# A nanobody on the helices and strands of a LysR domain

The surface this nanobody covers combines helices, strands and a short loop, with hydrophobic side chains lying among charged ones. It belongs to a LysR domain-containing putative transcriptional regulator from Enterobacteriaceae.

Target sequence: MINSNRPIINLDLELLRTFVAVADRKTFSAAAETICRTQSAVSQQMQRLEQLVGKELFIRHGCNKLLTEYGFQLLRYARKILDFNDEACQTLIFNHCTSLGIAQKIVSCKSTKLSPW

Starting nanobody: QVQLVESGGGLVQAGGSLRLACIASGRTLDGLEIAWFRQAPGKEREFVAAIIWFDGTTYYGESVKGRFTISRDNAKNTVYLQMNRLKPEDTAVYFCAAARIIIDGGYRPSDYDFWGQGTQVTVSS

The two are predicted to dock like this:
Amino acid sequence: MINSNRPIINLDLELLRTFVAVADRKTFSAAAETICRTQSAVSQQMQRLEQLVGKELFIRHGCNKLLTEYGFQLLRYARKILDFNDEACQTLIFNHCTSLGIAQKIVSCKSTKLSPW
Amino acid sequence: QVQLVESGGGLVQAGGSLRLACIASGRTLDGLEIAWFRQAPGKEREFVAAIIWFDGTTYYGESVKGRFTISRDNAKNTVYLQMNRLKPEDTAVYFCAAARIIIDGGYRPSDYDFWGQGTQVTVSS
């Protein structure tokens, strides 16, 4: 049997963070506030994520959107991927004397400071 | 298909407490949120509280914040509503309901796909 060659798909971490923010904040507008973007940008990111994975993550139901079963499964993986990314940043970029509060700062990763390499 | 059965209703004096239970069966609750609604005589069903099953995140209606606590027991497939400092205006039929996780929406009865039969709570003054 010949090995099947699957394309490599890289899930964009920024898209995953937006997706998790939407799920956590329960609205696109509240997610936008959390990540400092417009609601329009959040909507475009969710469309791009759906295109990347080839599945609907949200479905309209009356006046609401519901998280689809695939959306729920992706959410579980997204949390794990982001947690692992943030753990790596904590370990490799920031020191080990950190409190739980410093771990949250690492999760934001928004510094504009130049590294002294 | 999920089936929901409420219990724990009854008559209680103002200031008292009751604990409602909603036992779920028929499928895994992962990916669902479970809610309590209530309907007083002559009124529309009102959102009381909700819990997202897989991570335990909770939401409360404004009129019950600080007095009611929603919780879950994974082993028993059960959602509880602990109701403290009960008032006569809490008198209603309390319904357990379930839906897929709601995004960009309100907690309205039309958003929930599965419903229990309801349990009566009466708070006497």

All structures and binding outcomes here are computed predictions, not laboratory measurements. Numbering is sequential along each chain, without an antibody scheme. Each variant is made from, and compared with, the best design so far, called the reference.

## The CDR2 and CDR3 loops

The starting nanobody has no reliable placement, so its Y59 in CDR2 and I103 in CDR3 have no assignable partners. Should we worry that Y59E+I103E might harm binding?

Yes, binding is predicted to worsen. The variant cannot be placed reliably either, so contacts offer no explanation, and the starting design remains the reference.

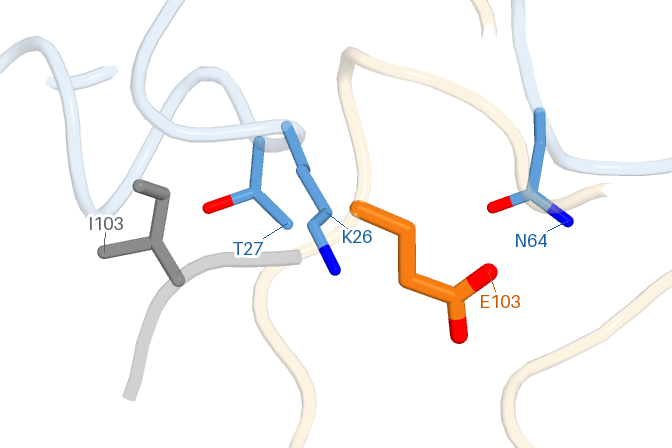
I103E near target K26, T27 and N64, with the old binder laid onto the new pose, the old side chain gray, the new one orange and target residues blue. Dashes in these pictures mark polar contacts in a single prediction; the text follows the consensus of the predictions, so the two can differ.

The binder's F54 and D55, in CDR2, likewise have no assignable partners. Would you expect F54Y+D55T to loosen its hold?

No, the predicted hold tightens, and this variant becomes the reference. A defined pose emerges, with Y54 against target F72 and R76, and T55 grazing target R79. Tyrosine plausibly suits this mixed aromatic and polar helix face, though either substitution could be responsible.

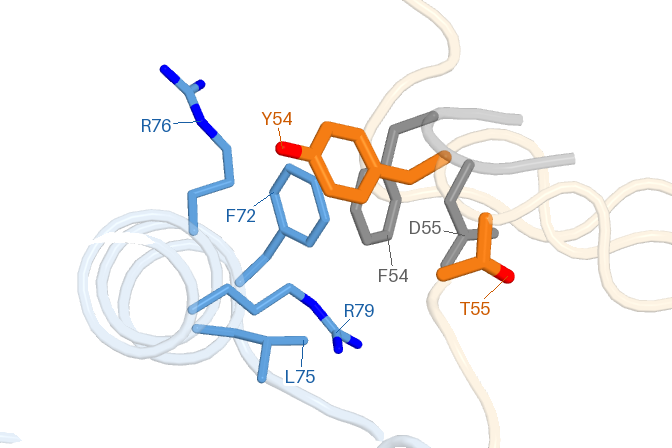
F54Y+D55T beside target F72, L75, R76 and R79.

In CDR3, I101 rests against target L67, and their backbones share a hydrogen bond. If we introduce I101V, should the binder improve?

No, expect a large decline, so I101 stays. The model can no longer settle on a placement. Valine is only one carbon smaller, which suggests that this site depends on enough hydrophobic bulk.

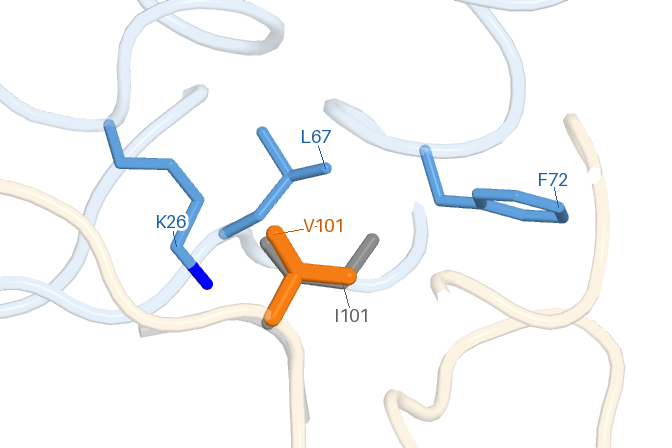
I101V among target K26, L67 and F72.

The binder's neighbouring R100 lies against target L66. Could R100L boost affinity?

Yes, predicted binding improves, and R100L is carried forward. L100 still meets target L66, although binder I102 loses its packing with target N64. A nonpolar side chain probably suits the target's leucine better than a long, charged one does.

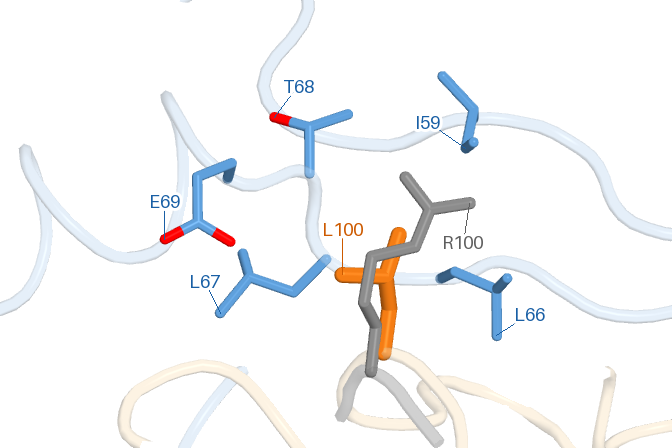
R100L near target I59, L66, L67, T68 and E69.

## CDR1 and the target's strand edge

G31 in CDR1 only grazes target F72. In CDR3, I101 now meets target L67 and F72, while R108 hydrogen-bonds to target N64. Will G31P+I101L+R108S let the binder engage more strongly?

Yes, engagement is predicted to strengthen, and all three enter the reference. P31 sits against target F72, and L101 reaches target A23 in place of F72 while keeping its L67 contacts. S108 has no lasting partner. Binder Y107 gains target K26, and binder D104 loses its packing against target F28. Better hydrophobic fit may explain the gain, but this variant cannot apportion the credit.

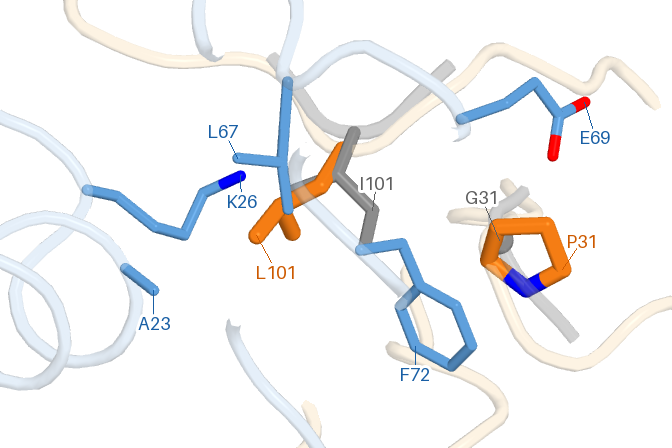
G31P+I101L with target A23, K26, L67, E69 and F72.

The ring of binder P31 leans on target F72. Is there reason to fear that P31G alone might damage binding?

Yes, predicted binding worsens greatly, so P31 stays. G31 merely skims F72, and CDR3 shifts: L101 loses target A23 and Y107 loses target K26, while L100 gains target E69 and D104 packs against target F28. Proline probably supplies both a contact surface and a stiffness that helps seat the other loops.

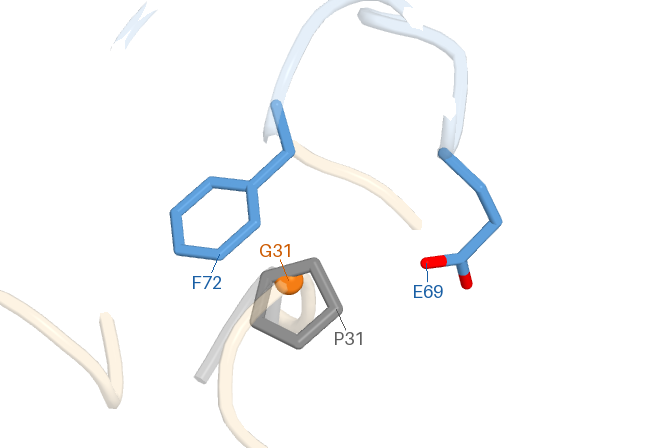
P31G beside target E69 and F72.

Binder L100 contacts target L66, while binder G105 brushes target K26 and N64. Would you expect L100I+G105I to loosen the hold?

Yes, the modelled hold loosens sharply, and neither substitution is kept. No dependable pose remains. Branching close to the backbone may fit poorly at 100, or the loop may need glycine's flexibility at 105.

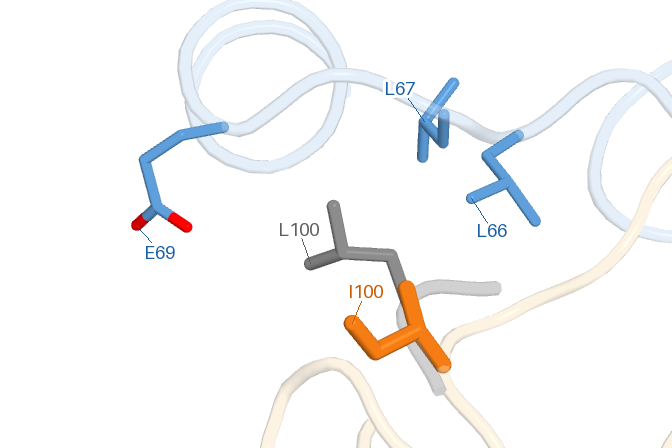
L100I near target L66, L67 and E69.

## Around the target's A23 and K26

In the binder, I52 skims target K26, L101 meets target A23 and L67, and S108 has no regular partner. If we introduce I52V+L101V+S108R, should we expect improvement?

No, a decline is predicted, and the reference stands. V52 still skims K26, and R108 finds no stable contact. V101 keeps the L67 contacts but misses A23. Binder I103 loses target V22 and binder Y107 loses K26, although binder D104 gains a salt bridge to target K65. The result fits the earlier suggestion that valine is too small at 101, without isolating it.

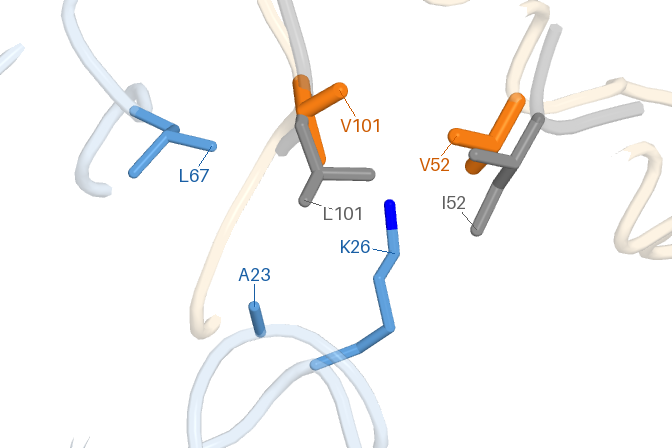
I52V+L101V with target A23, K26 and L67.

Binder I103 nestles among target V22, K26, F28, F58 and K65, and shares a backbone hydrogen bond with K65. Binder G105 lightly touches target K26 and N64. Could I103F+G105P boost affinity?

No, computed binding falls steeply, and the pair is dropped. The binder's position becomes uncertain. Phenylalanine may overfill the pocket, or proline may force the loop into an unsuitable shape.

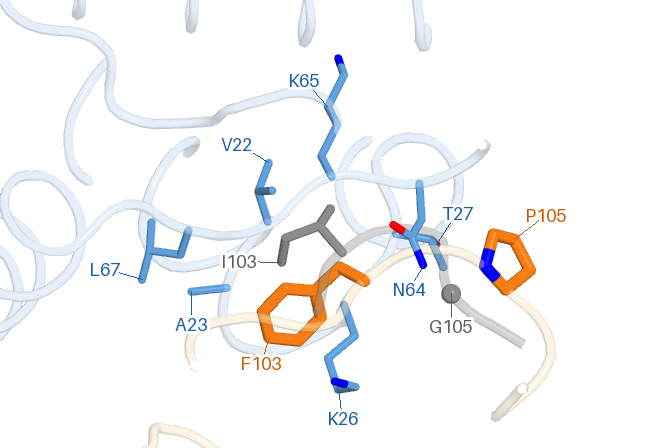
I103F+G105P laid onto the earlier design's pose, near target V22, A23, K26, T27, N64, K65 and L67.

Binder P31 rests on target F72, binder I52 just reaches target K26, and binder S108 makes no lasting contact. Will P31G+I52V+S108R make engagement stronger?

No, it is predicted to be weaker, so the reference is unchanged. G31 only brushes F72, V52 has no steady partner, and R108 grazes target C63 and N64. Binder L100 and D104 gain packing with target E69 and F28, respectively. Losing proline is a likely cause, though the contacts do not clearly explain why the decline is smaller than with P31G alone.

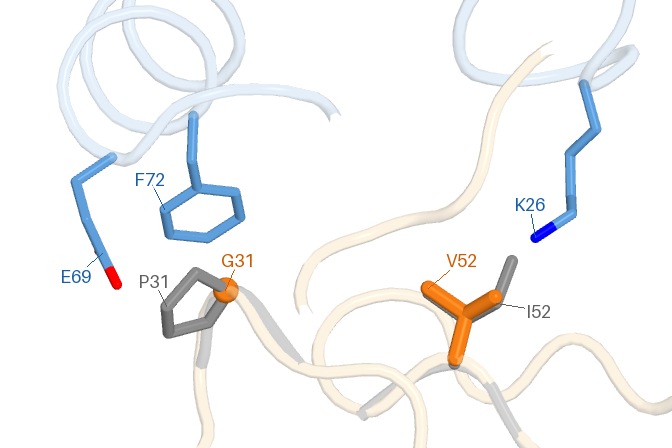
P31G+I52V with target K26, E69 and F72.

Binder Y59 lies against target K26, and binder L101 against target A23 and L67. Should we worry that Y59F+L101F might spoil binding?

Yes, binding is predicted to be far worse, and both are discarded. Yet F59 still meets K26, and F101 keeps leucine's contacts while adding K26. Binder P31 also gains target E69, and binder D104 packs against target F28. These added contacts do not explain the loss; crowding at 101 or the missing hydroxyl at 59 might.

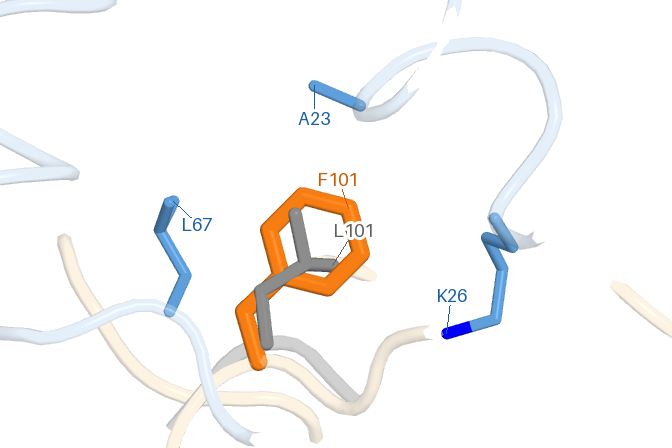
L101F among target A23, K26 and L67.

## The polar rim and the hydrophobic centre

Binder Y54 meets target F72 and R76, and binder L101 meets target A23 and L67. Binder D104 touches target T27 and hydrogen-bonds to the backbones of target K26 and F28. Would you expect Y54W+L101I+D104E to loosen the hold?

Yes, it loosens in the prediction, and none is retained. W54 and E104 keep the old partners, with E104 also packing against F28, but I101 misses A23. Binder I103 and Y107 lose target V22 and K26, respectively, while binder L100 gains target E69. The same losses accompany valine at 101 in the earlier triple substitution, so a β-branched residue there may seat CDR3 less well.

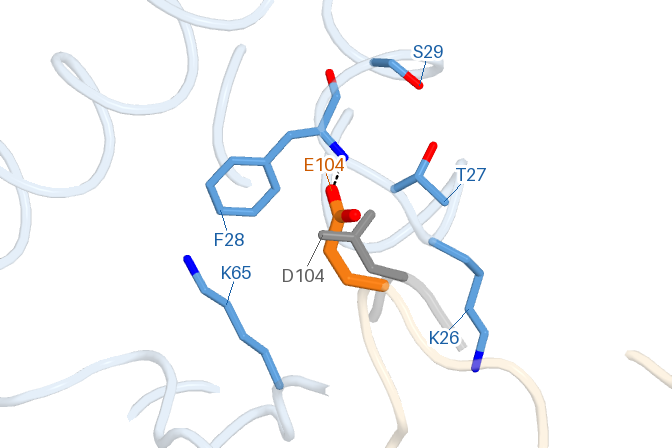
D104E beside target K26, T27, F28, S29 and K65.

R27 in CDR1 forms a salt bridge with target E69. Binder I102 lies against target L66 and hydrogen-bonds through its backbone to target K26. If we introduce R27Q+I102M, should the binder improve?

No, expect a large decline, which leaves the reference in place. M102 preserves isoleucine's contacts, whereas neutral Q27 has no lasting partner. The lost charge pair is the likelier cause, though methionine's flexibility could also carry a cost.

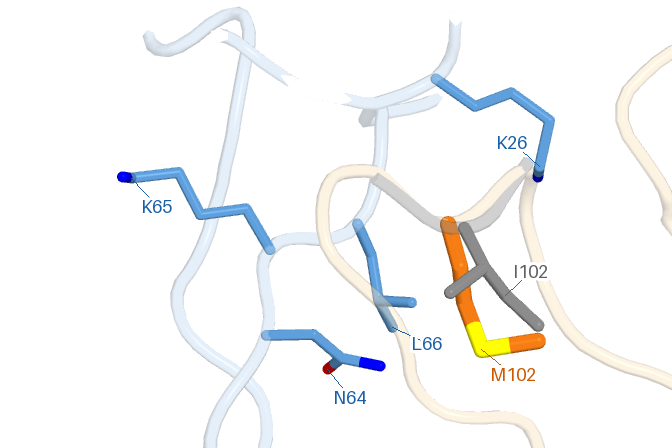
I102M near target K26, N64, K65 and L66.

The binder's R27, L100 and Y107 meet the target's E69, L66 and K26, respectively. Could R27K+L100Y+Y107I boost affinity?

No, predicted binding drops heavily, and the variant is set aside. It has no trustworthy pose, so any reason is tentative. Lysine keeps the charge but has less reach, tyrosine may crowd target L66, and isoleucine offers target K26 no aromatic face.

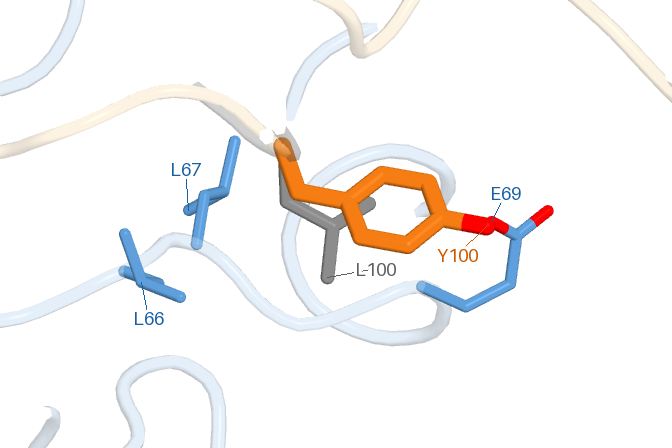
L100Y near target L66, L67 and E69.

Binder P31 covers target F72, and binder L101 contacts target A23 and L67. Will P31S+L101S let the binder engage more strongly?

No, far less strongly according to the model, and neither is adopted. The binder again lacks a reliable placement. Small, polar serines probably cannot replace the hydrophobic surfaces at these positions, though their separate effects are unknown.

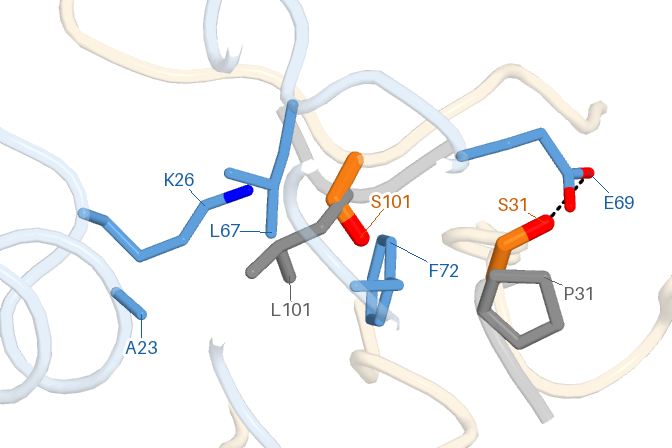
P31S+L101S with target A23, K26, L67, E69 and F72.

## The whole interface

The best design overall carries G31P+F54Y+D55T+R100L+I101L+R108S. It is predicted to bind far better than the start, with a confidently modelled interface.

Final sequence: QVQLVESGGGLVQAGGSLRLACIASGRTLDPLEIAWFRQAPGKEREFVAAIIWYTGTTYYGESVKGRFTISRDNAKNTVYLQMNRLKPEDTAVYFCAAALLIIDGGYSPSDYDFWGQGTQVTVSS

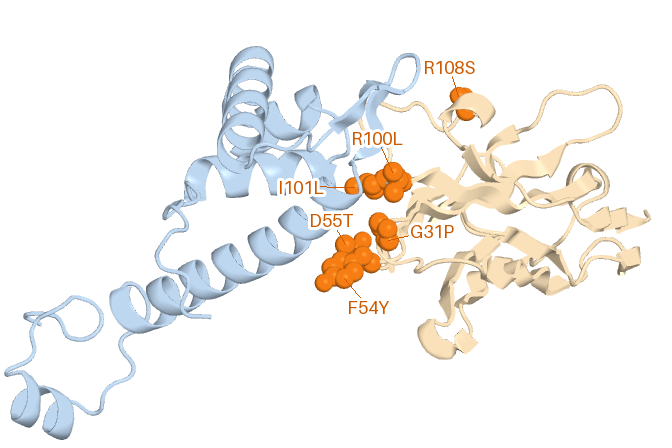
The final complex, with the target pale blue, the binder pale orange and side chains that differ from the start as orange spheres.

The predictions favor a run of medium-sized aliphatic side chains in CDR3. L100 and I102 cover target L66, L101 reaches target A23 and L67, and I103 sits among target V22, F28 and F58. Backbone hydrogen bonds to target K26, K65 and L67 align this loop.

On the target's helix, they favor a rigid proline at binder 31 against F72, and the best design adds an aromatic Y54 against F72 and R76. Complementary charges lie around this centre: binder R27 pairs with target E69, and binder E33 with target K26, which binder Y59 and Y107 also flank. Binder D104, D111 and D113 hydrogen-bond to the target's F28 backbone, N64 and H61, respectively.

The clearest things to avoid in the binder, each tested alone, are glycine at 31, valine at 101 and arginine in place of leucine at 100. Combined substitutions also argue, less directly, against aromatic rings at 100, 101 or 103, serines at 31 and 101, replacing G105, and removing the charge at 27. Throughout, the predictions favor side chains that fit their sites over those that merely add contacts.